# A nanobody against the helical face of an HPt domain

The surface this nanobody covers belongs to an HPt domain-containing protein from Sphingomonadales. It is mostly helical, with nonpolar leucine, phenylalanine and methionine side chains lying among arginines and histidines. Every effect on binding described here, like every structure, is computed rather than measured.

Target sequence: MDDRLAHLRARFIARCRAELAIIEADDISDQDLQHIVHRIAGMAGTVGLKELGIAAAHLEEALRRGDRIAATRLAFLEALRTITSDNS

Starting nanobody: EVQLVESGGGVVQPGGSLRLSCAASGFNIDDYLISWVRQAPGKGPEWVSSIVEFLGEILYADSVKGRFTISRDNSKNTLYLQMNSLRPEDTALYYCARDMIVLIGGILVRLMDHSSQGTLVTVSS

Here is the predicted structure of the unmutated complex.
Amino acid sequence: MDDRLAHLRARFIARCRAELAIIEADDISDQDLQHIVHRIAGMAGTVGLKELGIAAAHLEEALRRGDRIAATRLAFLEALRTITSDNS
Amino acid sequence: EVQLVESGGGVVQPGGSLRLSCAASGFNIDDYLISWVRQAPGKGPEWVSSIVEFLGEILYADSVKGRFTISRDNSKNTLYLQMNSLRPEDTALYYCARDMIVLIGGILVRLMDHSSQGTLVTVSS
């Protein structure tokens, strides 16, 4: 049970690292960003990454509403960088 | 509207096979952890199998490994459970569910926010 969750978390972090690279390439559309954020918001809680899940949910809502996108995007990117950093 | 609709249950002899289907609408199954769960008469729910397509991960309960295979059809947004070498102890109501984990009060809480109604599988001579 614990091994399965840890395995899923590691795979998810690897996927997040790839997604971060796409976002930071500075060419992503709002639609592509919304798709990435939706997937992360749907899965981060499942794999035990609470802070990332919260940040993703806030950005998803901001994208949907068209409000506070810059602030929530920054918070999301910081959370994403934290989980994908080498300092683990 | 988010829906999961299952089908394919029935009565089979021990050693037989069945394939269950779970058709999803209102969301893309690739974006979520989707599970098959079963509940035998007089018992609590038992996790059977899960798929997380965008991570490339498939998981099985030890009791069904080697006999059950989970799969999907992208074009139909549908999940399948192929059940082979069925045994009387596999008799249960089978349903599919979309798992979601949320924070409530700082505690991770697993919610199955949507599940199908269930299809009965009976393995009997």

Numbering is sequential along each chain, without an antibody scheme. At the start, binder L33, V52, F54 and L55 cover the nonpolar patch formed by target F12 and M43. Binder D31, E57 and D62 form salt bridges with target R39, R11 and R4, respectively. Each variant is built on the best design so far, the incumbent.

## 1. L33N+E57S+L59Y

Next to the incumbent, the L33N+E57S+L59Y variant is predicted to bind the target worse. Binder L33 and L59 originally rest against target M43 and R4, while binder E57 reaches target H7, L8 and R11. A polar amide, a short serine and a bulky ring could each disturb that fit. The variant has no reliable pose, so its own contacts are unknown.

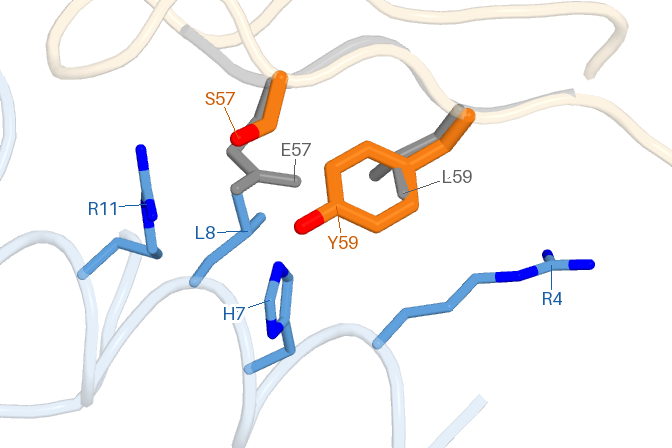
Binder changes L59Y and E57S are laid onto the incumbent's pose, with old side chains gray, new ones orange, and target R4, H7, L8 and R11 blue. Only one of the repeated predictions is pictured each time, with dashes for its possible hydrogen bonds; the text goes by what most predictions agree on, which may be fewer bonds.

## 2. L33Q

The L33Q variant is modelled to engage the target less strongly than the incumbent does. Binder L33 lies against target M43, a pairing of nonpolar side chains. Where the glutamine settles is uncertain, but its amide is plausibly a poorer partner for methionine, a reading that also fits the asparagine in variant 1.

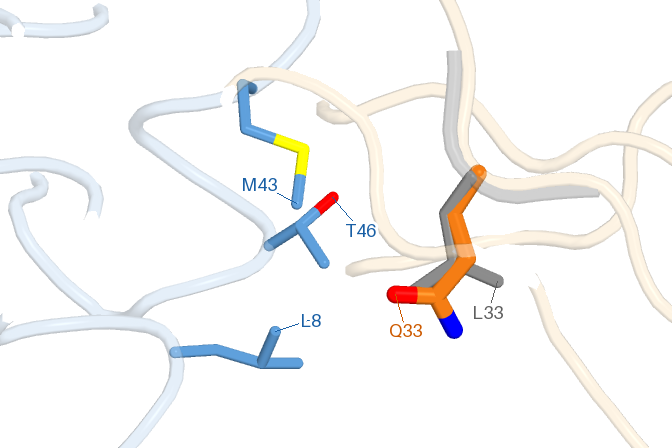
Binder L33Q is overlaid on the incumbent's pose near target L8, M43 and T46.

## 3. E57K+M100V+L108G

E57K+M100V+L108G is expected to leave the binder holding the target less tightly. Lysine puts a positive charge where binder E57 pairs with target R11, which may cause repulsion. Binder M100 and L108, in the long CDR3 loop, have no lasting target contacts, though replacing them could reshape the loop. No dependable structure emerges to separate these possibilities.

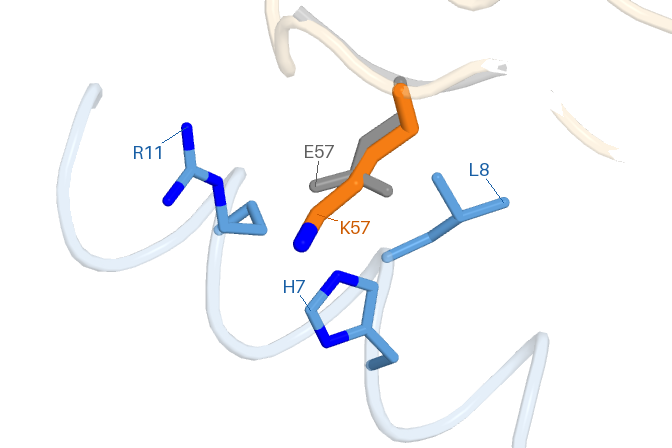
Binder E57K is superimposed on the incumbent's pose beside target H7, L8 and R11.

## 4. V52F+I101T+L108P

With V52F+I101T+L108P, the binder's predicted grip on the target is worse. In the incumbent, binder V52 meets target M43 and binder I101 meets target T46. The new arrangement is unresolved: phenylalanine may crowd the methionine, threonine offers less nonpolar surface, and proline restricts the CDR3 backbone. Any of these could contribute.

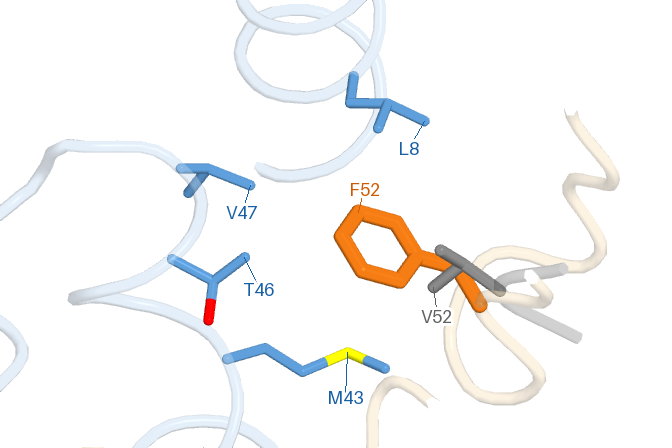
Binder V52F appears with target L8, M43, T46 and V47.

## 5. E57Y

The change is E57Y, and computed affinity for the target worsens. Binder E57 hydrogen-bonds to target H7, lies against L8 and forms a salt bridge with R11. Tyrosine cannot be placed with confidence. It alters both charge and shape, and one possibility is that its rigid ring is too bulky for this stretch of helix.

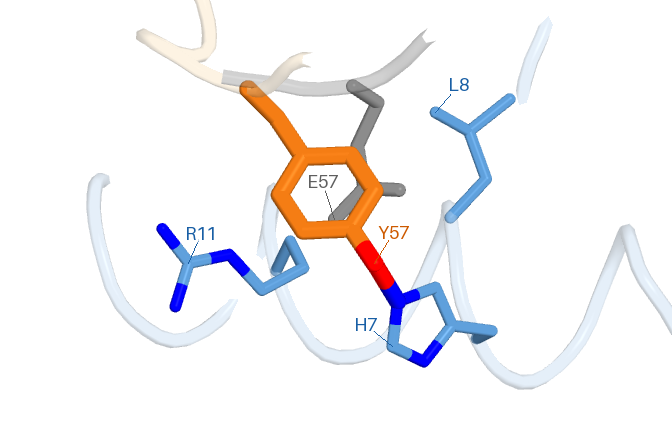
Binder E57Y is shown beside target H7, L8 and R11.

## 6. Y32N+L55I+L59D

Predicted affinity for the Y32N+L55I+L59D variant goes down. Binder Y32 hydrogen-bonds to target H38, which a shorter asparagine may not reach. Isoleucine shifts the branch point of binder L55, which fits against target F12 and R15, and aspartate replaces the leucine lying along target R4. Without a trustworthy pose, the cause stays open.

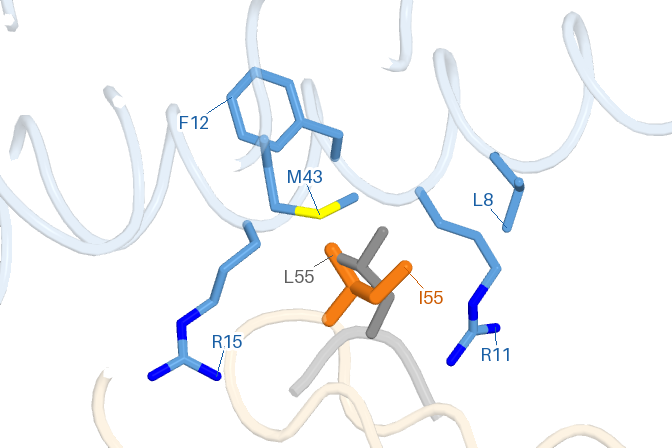
Binder L55I is drawn among target L8, R11, F12, R15 and M43.

## 7. V52L+F54W+E57H

Compared with the incumbent, the V52L+F54W+E57H variant binds the target worse in the prediction. Binder V52 and F54 both touch target M43, and both grow here, while histidine removes the negative charge facing target R11. The resulting contacts are uncertain, and the loss can only be assigned to the combination.

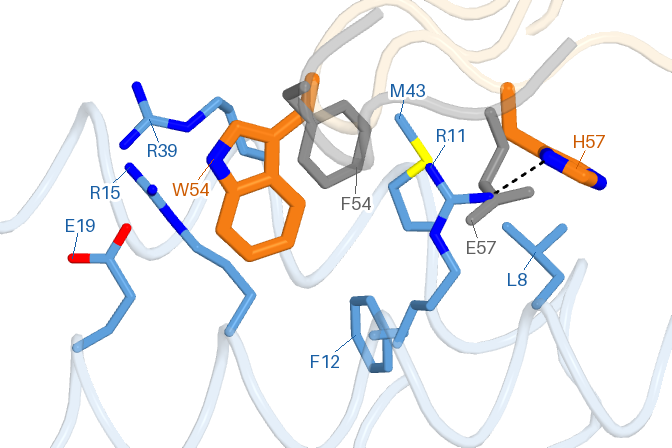
Binder F54W and E57H appear with target residues including L8, R11, F12, R15, R39 and M43.

## 8. V52P+L55F+L59I

The V52P+L55F+L59I variant is predicted to engage the target less strongly than the incumbent. The original binder residues lie against target M43, F12, R15 and R4. All the replacements are nonpolar too, so altered shape or proline's constrained backbone may be responsible, though the modelled complex is too doubtful to tell.

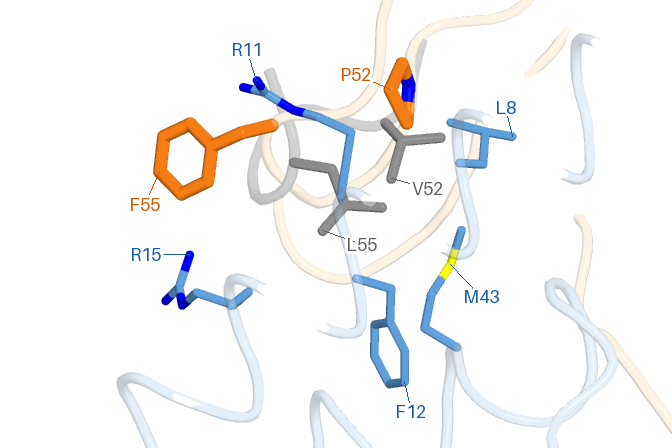
Binder L55F and V52P are laid onto the incumbent's pose near target L8, R11, F12, R15 and M43.

## 9. D30Q

D30Q is expected to leave the nanobody binding less tightly. Binder D30 only grazes target R39, and the variant has no settled placement, so direct contacts explain little. The aspartate may help through longer-range attraction to this arginine-rich face. The starting design remains the incumbent.

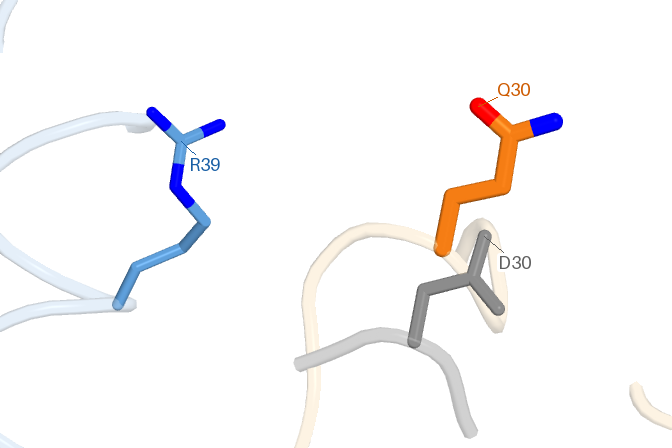
Binder D30Q is shown with target R39.

## 10. F54W

With F54W, the binder's predicted grip on the target is better. Binder F54 sits against target F12, R39 and M43 and makes a backbone hydrogen bond to R15. Tryptophan keeps all of these and also presses against target R15.

The larger indole ring probably covers this patch more fully, and its flat face suits both nonpolar neighbours and arginine side chains. The same change is part of variant 7, which suggests that the loss there comes from its companions or from how they combine with it. F54W is carried forward in the new incumbent.

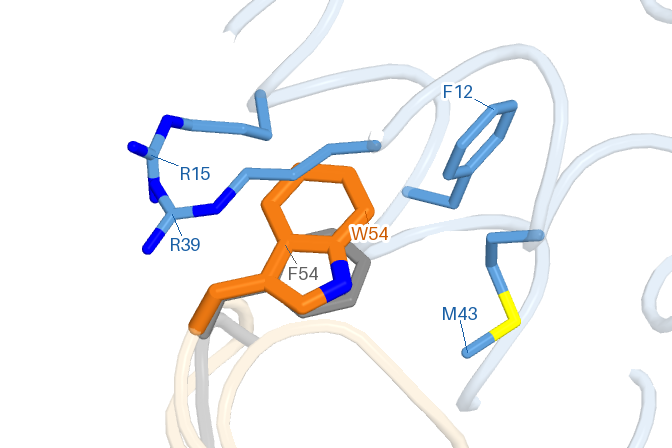
Binder F54W is drawn among target F12, R15, R39 and M43.

## 11. W54P+E57D+L108I

The changes are W54P+E57D+L108I, and computed affinity worsens sharply. Proline removes the binder ring that spans target F12, R15, R39 and M43, and may bend the CDR2 loop that carries it. Aspartate keeps the charge of binder E57 but has less reach toward target H7 and R11. Losing the ring is a likely contributor, although no credible pose confirms it.

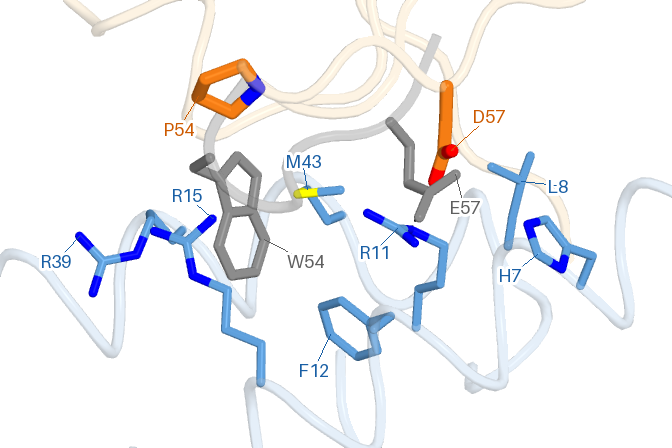
Binder E57D and W54P appear with target H7, L8, R11, F12, R15, R39 and M43.

## 12. D31Q+E57D+L59D

Predicted affinity for the D31Q+E57D+L59D variant goes down steeply. In the incumbent, binder D31 hydrogen-bonds to target H35 and forms a salt bridge with R39, which neutral glutamine cannot reproduce. The new aspartates replace residues lying against target L8, R11 and R4, and their own contacts are undetermined. Simply placing acids near arginines appears insufficient.

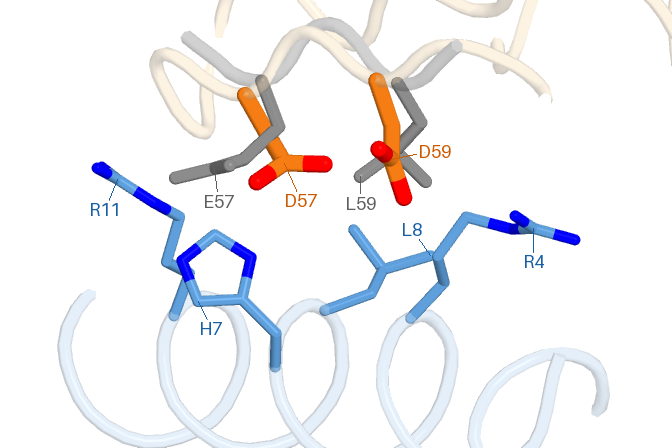
Binder E57D and L59D are shown with target R4, H7, L8 and R11.

## 13. W54F+I101S+L108E

Next to the incumbent, the W54F+I101S+L108E variant is predicted to bind far worse. Restoring phenylalanine presumably gives up the extra packing against target R15, but that change alone makes a smaller difference in variant 10. Binder I101 only brushes target G45 and T46, and binder L108 has no stable partner. With the new pose uncertain, contacts do not explain the rest.

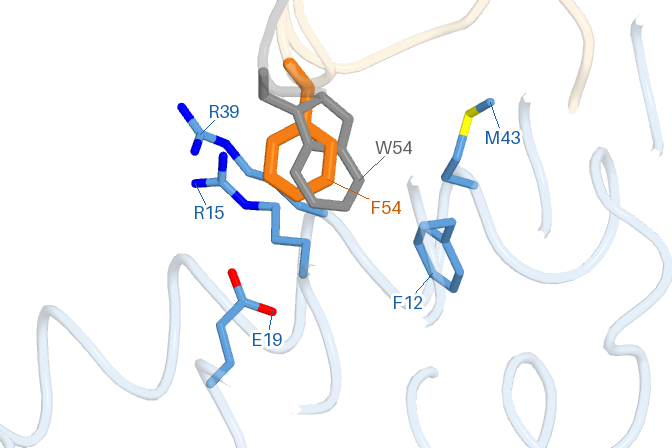
Binder W54F is drawn beside target F12, R15, E19, R39 and M43.

## 14. W54F+L55Q+L108F

The W54F+L55Q+L108F variant is modelled to engage the target much less strongly than the incumbent. Binder W54 and L55 jointly cover target F12, R15 and M43. Shrinking one and making the other polar plausibly weakens that cover. The variant cannot be positioned reliably, and a role for L108F is not excluded.

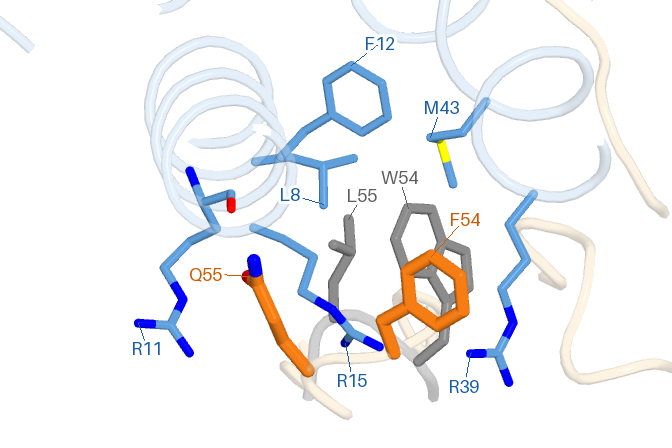
Binder L55Q and W54F are overlaid on the incumbent's pose with target L8, R11, F12, R15, R39 and M43.

## 15. D31N+W54Y+L55W

D31N+W54Y+L55W is expected to leave the binder holding the target far less tightly. Asparagine resembles binder D31 in shape but lacks the charge that pairs with target R39. Binder positions 54 and 55 are now both aromatic, yet shifting bulk from one to the other may spoil the fit against target F12 and R15. No clear pose tests either idea, and the F54W design remains the incumbent.

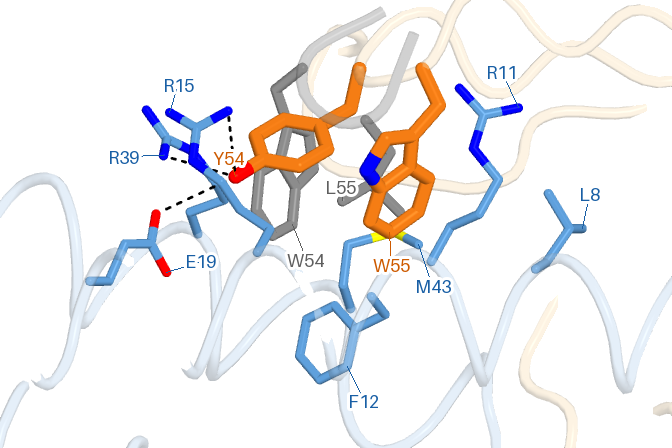
Binder W54Y and L55W appear with target residues including R11, F12, R15, R39 and M43.

## 16. E57V+V102A+G106T

With E57V+V102A+G106T, the binder's predicted grip on the target is far better. Valine gives up binder E57's hydrogen bond to target H7 and its salt bridge with R11, but still lies against target L8 and R11. Next door, binder G56 gains a backbone hydrogen bond to target R11.

A compact nonpolar side chain may suit the leucine and the arginine's hydrocarbon stem, leaving the backbone to provide the polar contact. In CDR3, binder A102 has no consistent target contact, like the valine before it, and binder T106 just skims target M1. The contacts point toward E57V, but no variant isolates it. All three changes are carried forward.

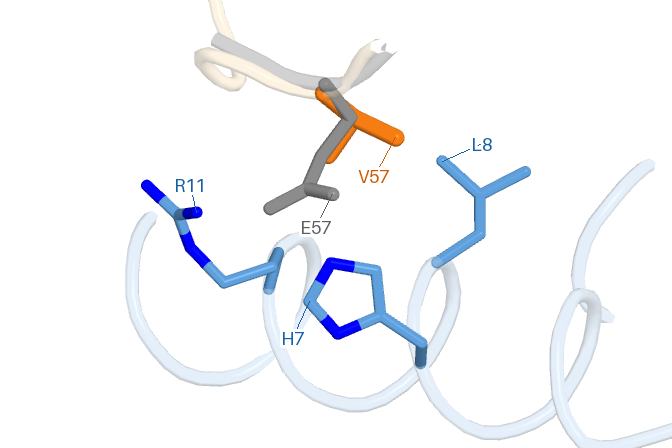
Binder E57V is shown beside target H7, L8 and R11.

## The resulting design

The best design overall is the starting nanobody with F54W+E57V+V102A+G106T. It is predicted to bind far better than the start, with moderate confidence in the modelled interface.

Final nanobody: EVQLVESGGGVVQPGGSLRLSCAASGFNIDDYLISWVRQAPGKGPEWVSSIVEWLGVILYADSVKGRFTISRDNSKNTLYLQMNSLRPEDTALYYCARDMIALIGTILVRLMDHSSQGTLVTVSS

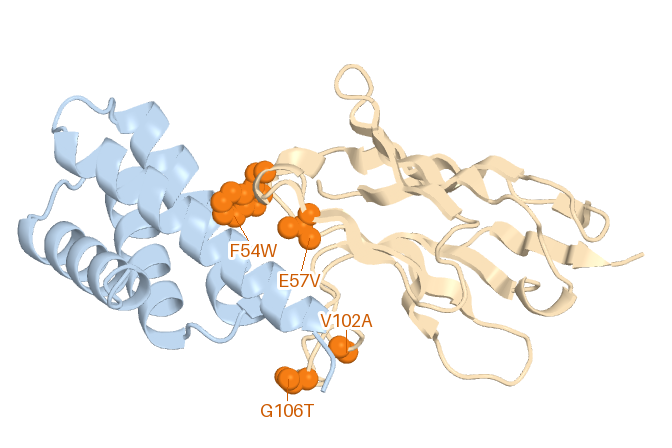
The whole final complex shows the target in pale blue and the binder in pale orange, with side chains that differ from the start as orange spheres.

## What this target wants from a binder

The predictions favor tryptophan at binder position 54, spread over target F12, R15, R39 and M43. This is the only gain traced to a single change. Around it they favor aliphatic binder residues: V52 on target M43, L55 on target F12 and R15, and V57 on target L8 and R11. Position 57 evidently needs no salt bridge in the final design, although variants carrying serine, lysine, tyrosine, histidine or aspartate there all fare worse.

Elsewhere, the favored design keeps acidic binder D31 against target H35 and R39, and binder Y32 hydrogen-bonded to target H38. Nonpolar binder W47, L59 and I104 lie against target R4, and binder I101 against target T46. Backbone hydrogen bonds tie binder positions 54 to 56 and 60 to target R15, R11 and R4.

Single changes argue against glutamine at binder positions 30 and 33 and tyrosine at 57. More tentatively, because the evidence comes from combinations, the predictions favor avoiding a neutral residue at 31, proline at 52 or 54, extra bulk at 52 or 55, and polar replacements at 55, 59 or 101.